Designing an antibody against a MoaD family protein

How does an antibody grip a surface that offers few side chains to hold? The MoaD family protein from Methanobacterium ends in an alanine and two glycines, next to a patch of mixed hydrophobic and charged residues. A binder must cover the greasy parts while accommodating the charges and exposed backbone.

Target sequence: MPEIKFLSNLADLTGEKSLTIEYDGEVSGLIDNLDTKFKGKDFKTTIIDDAGNVKDFVKILINGNDIRGTGGLSSPVKDDDEIVIFQTLAGG

Starting antibody Fv: VH: QITLKESGPTLVKPTQTLTLTCTVSGFSLTEYGVHWIRQPPGKALEWLGVIWGNGRTDYNAAFMSRLTITKDNSKNQVVLTMNNMDPVDTATYYCARLDDGMAAFLYWGQGTLVTVSS VL: DIQMTQSPSSLSASVGDRVTITCKASQDIVYVLAWYQQKPGKAPKLLIYDASILQTGVPDRFSGSGYGTDFTFTISSLQPEDIATYFCQQGLGLPATFGQGTKLEIK

Co-folded model of the target and the binder:
């Protein structure tokens, strides 16, 4: 099962520093699954803009690699992946 | 060229309110946030707060009870107000800006030393 | 708040020496770390962002590395103009927090 780590304000938002989740698919579907898990906390709207893109100050890494370099929201999530989701202080 | 410059009093008495102005050039205050950062003599930098392009503010919890940041977009001015000054607030005060999407301060004012003493 | 612990607090070295300074974050900041140079009476100057990316116009004798909590800043061959205080800054979350600095002197 992939492990998801949330840093800084995303850890505060979710109430979790990390979790494992049963999931196989693309990053977009993982985000939808997590948004359902964190119902009422605005998880998806916190990290995805109105155009459906990851916000510029939000980073999603798969095994240390930014998904913007691997296919964005279409990047595959595999069983043993470590995924880190965070935003930087550049977010306003 | 992007510039920031702090102005205001250099000497403040304990309990008084400090007002500093950051005058900016080369960018729009509607597009970029301006941060306030201070440095007590010989000590680490301390982040105070930010006013974002849309006018929202974030403050360091350690200072938020006495700190207000405002701006006038048309005058290119950002104003720091800090109430109830104490000698421990003696520091050089900087305004600063990030570069596009960068989580680091590329642009700094020259700083202004504010001394708080009787 | 994320605390940054910097080591050493002061350092004396000769021209041509390799200089190493470290920062440790109190929690995982991934790579979101900057290094600054500050000379007396001047504002900080950004040298490195995102742990290892050299800011434009910064000499390549400066470098940075690290991921997670442990970060290193290196001057490969110390020059006389490198006399300054150096410090790190985490950029993961507000408030931004800074190392206490390393005062570098040439002996």
């Amino acid at each position: 099962m992939p492990e998801i780590k949330f840093l800084s304000n995303l850890a505060d938002l979710t109430g979790e520093k990390s979790l494992t989740i049963e999931y196989d698919g693309e990053v977009s579907g993982l985000i939808d699954n997590l948004d359902t898990k964190f119902k009422g906390k605005d998880f998806k709207t916190t990290i995805i803009d109105d155009a459906g893109n990851v916000k510029d100050f939000v980073k999603i890494l798969i095994n240390g690699n930014d998904i913007r370099g691997t296919g964005g929201l279409s990047s595959p999530v595999k069983d043993d992946d470590e995924i880190v989701i965070f935003q930087t202080l550049a977010g306003g | 060229q992007i510039t920031l410059k702090e102005s205001g009093p250099t000497l403040v008495k304990p309990t008084q309110t400090l007002t500093l102005t950051c005058t900016v050039s080369g960018f729009s205050l509607t597009e970029y946030g301006v941060h306030w950062i201070r440095q007590p003599p010989g000590k680490a930098l301390e982040w105070l707060g930010v006013i974002w392009g849309n006018g929202r503010t974030d403050y360091n919890a350690a200072f938020m009870s006495r700190l207000t940041i405002t701006k006038d977009n048309s005058k290119n001015q950002v104003v720091l107000t800090m109430n109830n000054m104490d000698p421990v607030d003696t520091a050089t005060y900087y305004c600063a800006r990030l570069d596009d999407g960068m989580a680091a301060f590329l642009y700094w004012g020259q700083g202004t030393l504010v001394t708080v003493s009787s | 708040d994320i605390q940054m612990t910097q080591s050493p607090s002061s350092l004396s070295a000769s021209v041509g020496d390799r200089v190493t300074i470290t920062c440790k974050a109190s929690q995982d900041i991934v790579y979101v770390l900057a290094w600054y140079q500050q000379k007396p009476g001047k504002a900080p100057k950004l040298l490195i962002y995102d742990a290892s990316i050299l800011q434009t116009g910064v000499p390549d004798r400066f470098s940075g590395s690290g991921y997670g909590t442990d970060f290193t800043f290196t001057i490969s061959s110390l020059q006389p103009e490198d006399i300054a205080t150096y410090f790190c800054q985490q950029g993961l979350g507000l408030p931004a927090t800074f190392g206490q600095g390393t005062k570098l002197e040439i002996k």

All structures and binding changes here come from computational assessment of predicted interfaces, not from measurement. Binder residues carry VH or VL and are numbered sequentially along each chain. Each candidate is compared with the parent, the best design so far, and its substitutions are carried forward only where stated.

1. What is the likely effect of VL Leu92 to Tyr? Result: likely a large loss in binding. In CDR-L3, leucine rests against target Leu7, Ser8 and Phe86. Tyrosine adds a hydrogen bond to the Ser8 backbone but leaves Leu7, while CDR-L1 loses contacts with Leu7 and Phe86. The new bond apparently cannot offset the costs in this parent.

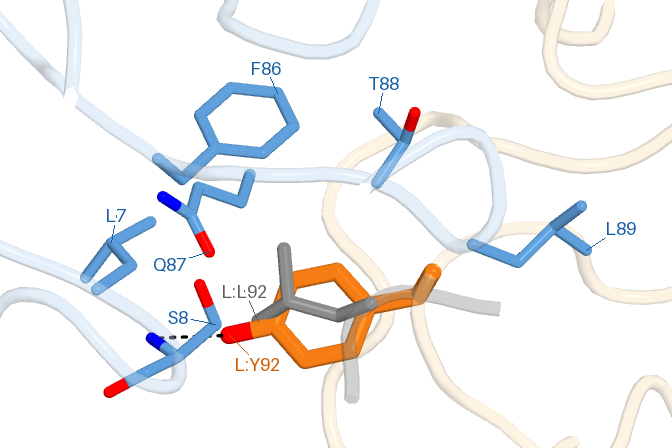
VL Leu92 to Tyr, with the old side chain gray, the new one orange, and target residues including Leu7, Ser8 and Phe86 blue. These views use one predicted model apiece and draw its polar contacts as dashes; the description keeps to bonds found in a majority of the models.

2. Is VH Trp52 to Ala predicted to weaken the binder? Result: yes, a weaker binder in the model. This CDR-H2 tryptophan covers target Ala90, Gly91 and Gly92, whereas alanine only grazes Gly92. A broad ring probably suits a tail that is mostly backbone.

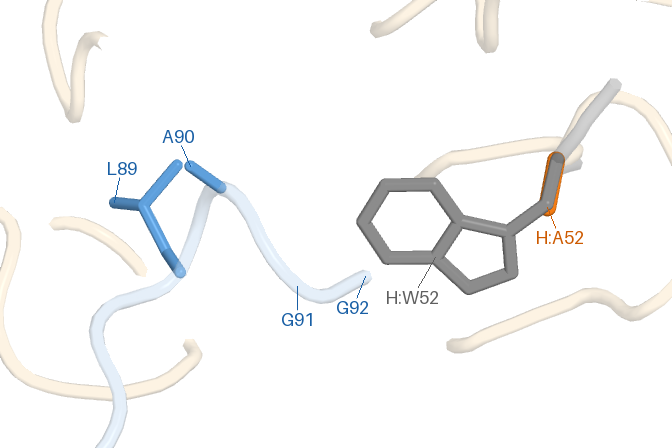
VH Trp52 to Ala beside target Ala90, Gly91 and Gly92.

3. Does VH Trp52 to Phe make the modelled binder stickier? Result: no, it is predicted to be about equally sticky. Phenylalanine gives up target Ala90 but still covers both terminal glycines, which may be enough. CDR-L1 sheds the same contacts as in candidate 1, so those losses alone cannot explain that decline.

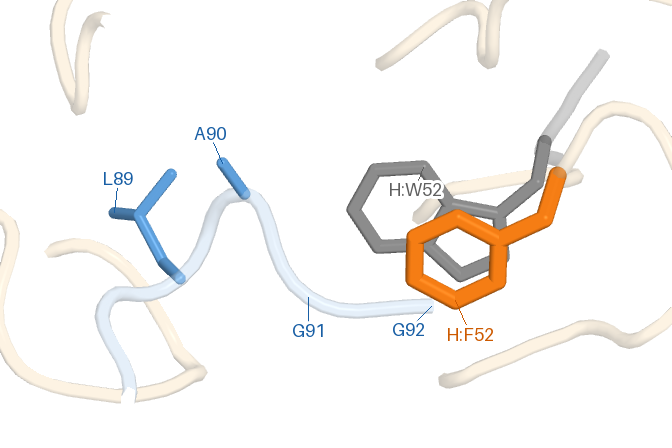
VH Trp52 to Phe beside target Ala90, Gly91 and Gly92.

4. If you try VL Asp28 to Ile, what do you anticipate? Result: essentially no change in predicted binding. The CDR-L1 aspartate forms a salt bridge with target Lys5 and touches Leu7; isoleucine makes no lasting contact. Water competes for exposed charges, which may make this bridge dispensable.

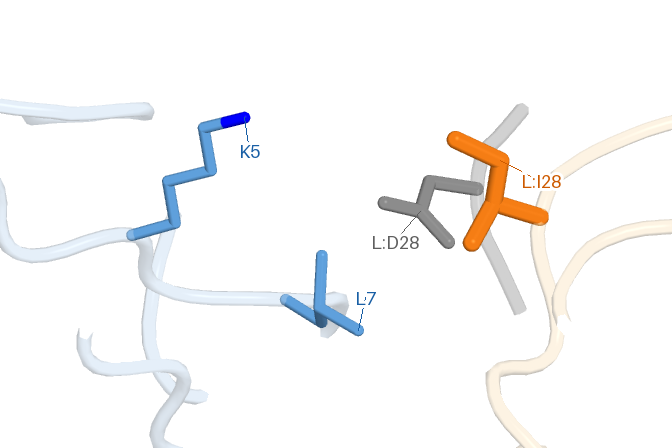
VL Asp28 to Ile with target Lys5 and Leu7.

5. What is the likely effect of VH Leu98 to Met? Result: likely a loss in binding. This CDR-H3 leucine meets target Leu89 and Ala90, but methionine holds only Leu89. VH Trp52 and VH Ala103 also lose contacts, although VH Gly53 gains a backbone hydrogen bond to target Gly92. Branched leucine may seat the tail better than flexible methionine.

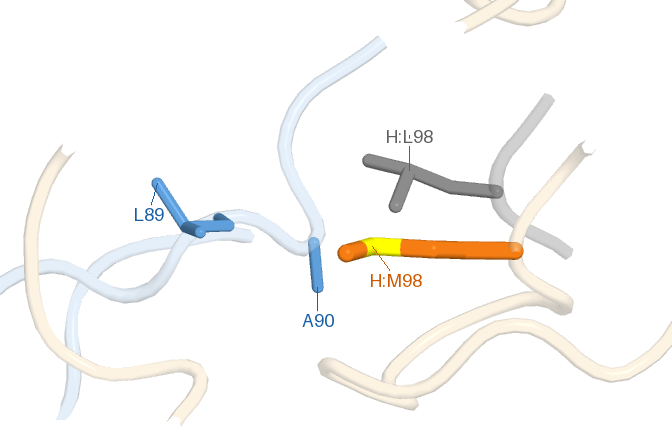
VH Leu98 to Met beside target Leu89 and Ala90.

6. Would you expect VH Arg56 to Ile with VH Leu98 to Tyr to weaken binding? Result: yes, predicted binding is far weaker. The CDR-H2 arginine only brushes target Gly92, and isoleucine finds no steady partner. Tyrosine keeps target Leu89 and Ala90 and hydrogen bonds to the Leu89 backbone, but VH Ala103 loses Leu89 and VL Tyr31 loses Phe86. Crowding by the ring is plausible, though neither substitution is isolated.

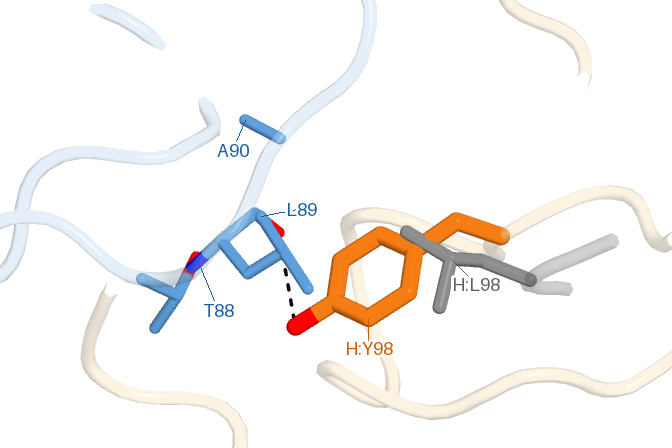
VH Leu98 to Tyr beside target Thr88, Leu89 and Ala90.

7. Does VH Asp100 to Glu make the modelled binder stickier? Result: yes, it is predicted to be stickier, and it becomes the parent. Aspartate in CDR-H3 has no stable contact, while the longer glutamate reaches target Ala90, and the VH Gly101 backbone gains a hydrogen bond to target Lys59. These gains seem to outweigh the like charge of nearby target Asp56 and some lost packing, including VH Trp52 against target Gly91.

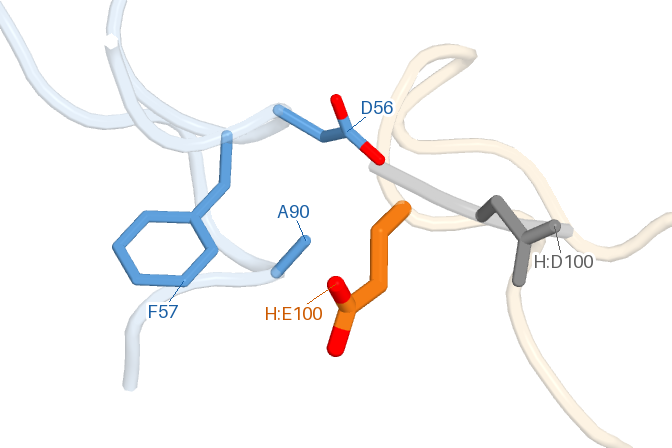
VH Asp100 to Glu near target Asp56, Phe57 and Ala90, with the old binder overlaid on the new pose.

8. If you try VL Gly91 to Leu, what do you anticipate? Result: a steep decline in predicted binding. This CDR-L3 glycine hydrogen bonds, backbone to backbone, with target Leu89. Leucine replaces that bond with packing, the pose shifts, and VH Trp52 and VH Glu100 lose target Ala90. The bulky hydrophobic group probably displaces the tail.

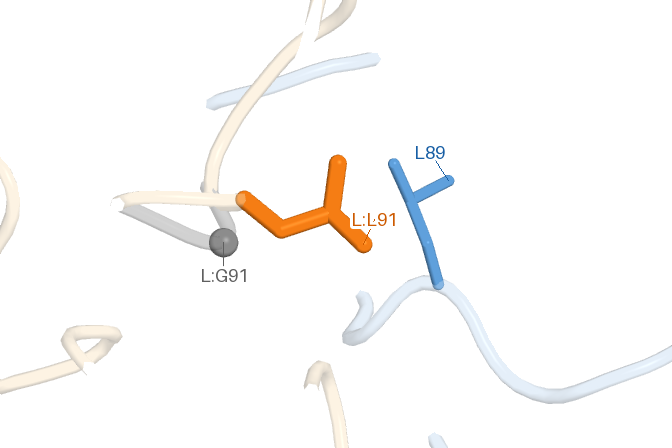
VL Gly91 to Leu near target Leu89, with the old binder overlaid on the new pose.

9. What is the likely effect of VH Trp52 to Tyr? Result: likely a loss in binding. Tyrosine retains target Gly92 but not Ala90, and the bond from VH Gly101 to target Lys59 disappears. Phenylalanine also loses Ala90 yet is tolerated, so the hydroxyl or the different parent may be responsible.

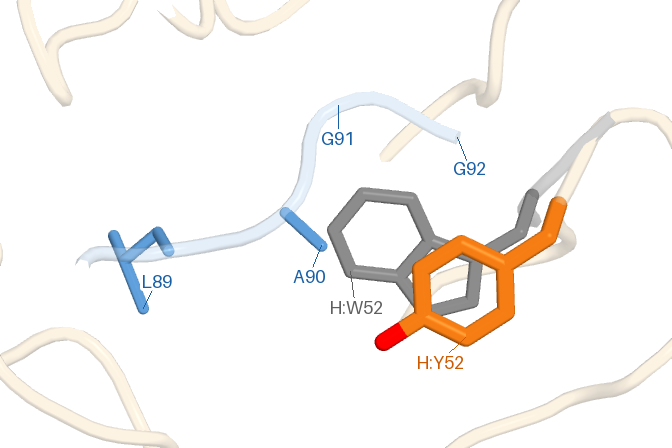
VH Trp52 to Tyr beside target Ala90, Gly91 and Gly92.

10. Is VL Leu92 to Pro with VL Leu94 to Ile predicted to weaken the binder? Result: yes, a far weaker binder in the model. Proline still touches target Phe86 but, lacking an amide hydrogen, loses the backbone bond that leucine makes with target Leu89 in this parent. Isoleucine keeps target Leu89 and releases Gly92, and the pose moves. The broken bond is a plausible cause, but either substitution could contribute.

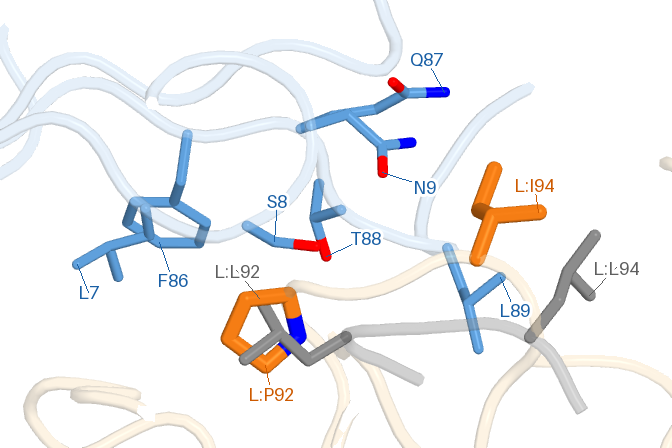
VL Leu92 to Pro and VL Leu94 to Ile near target Phe86 and Leu89.

11. Do VH Gly101 to Leu and VL Gly91 to Asn make the modelled binder stickier? Result: no, about equally sticky by prediction. Both positions preserve their backbone hydrogen bonds. Leucine adds contact with target Arg68, asparagine leans on target Leu89, and VH Arg56 bonds to the backbone of target Gly92. The extra contacts bring no net benefit, though opposing effects could be cancelling.

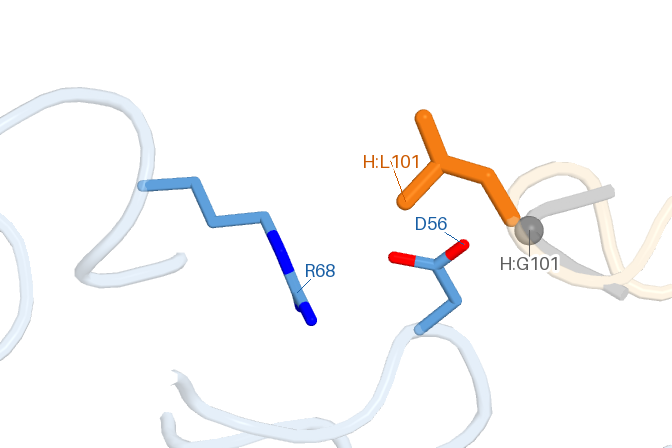
VH Gly101 to Leu near target Asp56 and Arg68.

12. If you try VH Gly101 to Ile with VL Leu92 to Tyr, what do you anticipate? Result: a large improvement in predicted binding, and both enter the parent. Isoleucine lies against target Asp56 while keeping the backbone bond to Lys59. Tyrosine hydrogen bonds to the backbone of target Ser8, retaining Phe86 packing and the Leu89 backbone bond. VL Asp50 now sits near the like charge of target Asp66. Tyrosine fares badly in candidate 1, so context may matter, but the credit here belongs to the pair.

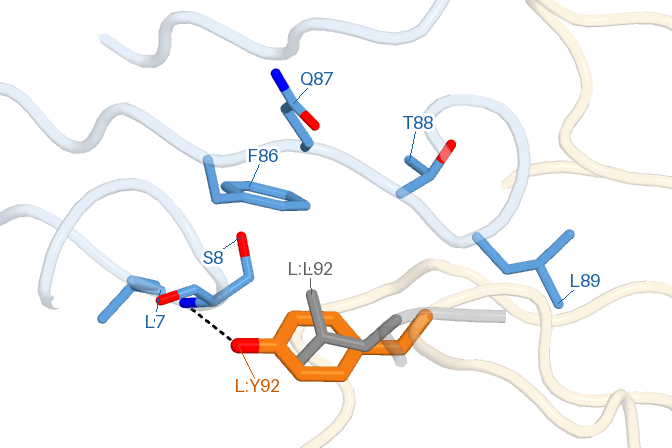
VL Leu92 to Tyr near target Ser8, Phe86 and Leu89.

13. What is the likely effect of VH Tyr32 to His with VL Tyr31 to Pro? Result: likely a gain in binding, and both are carried forward. Neither residue at the CDR-H1 position steadily touches the target, and proline in CDR-L1 meets target Leu61 as tyrosine does. Elsewhere, VH Ile101 gains target Arg68, framework VL Tyr67 gains Gly64, and VL Tyr92 gains Leu7. The benefit may be indirect, through loop shape, and cannot be assigned to either substitution.

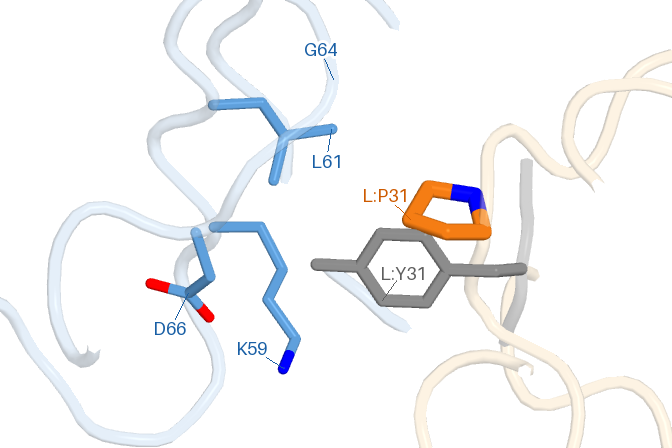
VL Tyr31 to Pro near target Lys59, Leu61, Gly64 and Asp66.

14. Would you expect VL Gly91 to Glu with VL Leu94 to Asn to weaken binding? Result: yes, predicted binding is much weaker. Both new residues touch target Leu89, and the backbone bond survives. However, VL Asn94 and VH Trp52 miss target Gly92, and VH Leu98 loses Leu89 and Ala90. Placing a charge and a polar amide around the target's leucine probably spoils its hydrophobic surroundings.

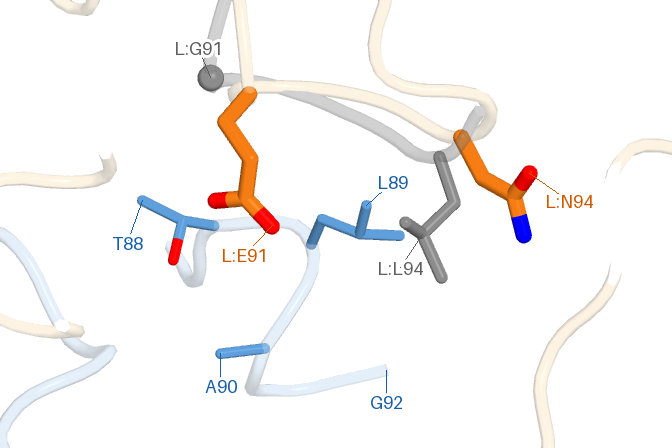
VL Gly91 to Glu and VL Leu94 to Asn near target Leu89 and Gly92.

15. Does VL Gly93 to Asn make the modelled binder stickier? Result: no, it is predicted to be about equally sticky. Either residue at this CDR-L3 position only skims target Leu89, which may explain the tolerance. VL Tyr92 loses target Leu7 without evident cost.

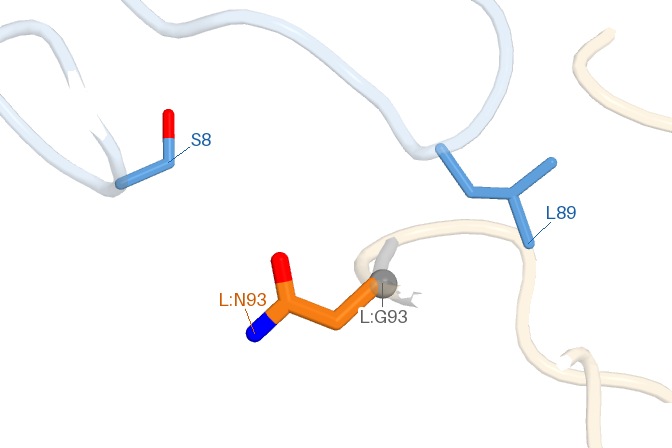
VL Gly93 to Asn near target Ser8 and Leu89.

The best of the series is candidate 13, which ranks far above the start and has a confidently predicted interface. It carries VH Tyr32 to His, Asp100 to Glu and Gly101 to Ile, together with VL Tyr31 to Pro and Leu92 to Tyr.

Final design: VH: QITLKESGPTLVKPTQTLTLTCTVSGFSLTEHGVHWIRQPPGKALEWLGVIWGNGRTDYNAAFMSRLTITKDNSKNQVVLTMNNMDPVDTATYYCARLDEIMAAFLYWGQGTLVTVSS VL: DIQMTQSPSSLSASVGDRVTITCKASQDIVPVLAWYQQKPGKAPKLLIYDASILQTGVPDRFSGSGYGTDFTFTISSLQPEDIATYFCQQGYGLPATFGQGTKLEIK

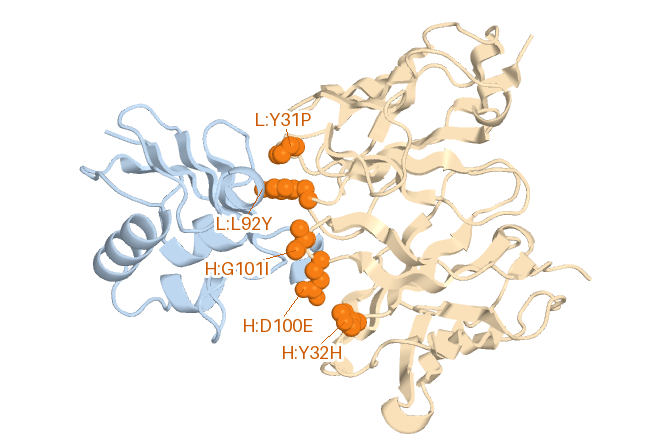
The final complex, with the target pale blue, the binder pale orange and side chains that differ from the start as orange spheres.

The predictions favor a binder that holds the target's tail through both packing and backbone hydrogen bonds. That means a broad aromatic ring at VH 52, leucines at VH 98 and VL 94 around target Leu89, and VL 91 and VL 92 backbones free to bond with it. VL Val30, Val32 and Tyr92 cover target Phe86. Glutamate at VH 100 extends the reach to target Ala90, while VH Ile101 with VL Tyr92, and VH His32 with VL Pro31, are favored as pairs.

They disfavor alanine or tyrosine at VH 52, methionine at VH 98 and leucine at VL 91. Paired substitutions also suggest avoiding tyrosine at VH 98, proline at VL 92, and glutamate at VL 91 alongside a polar VL 94. Added contacts tend to help only when the tail stays seated.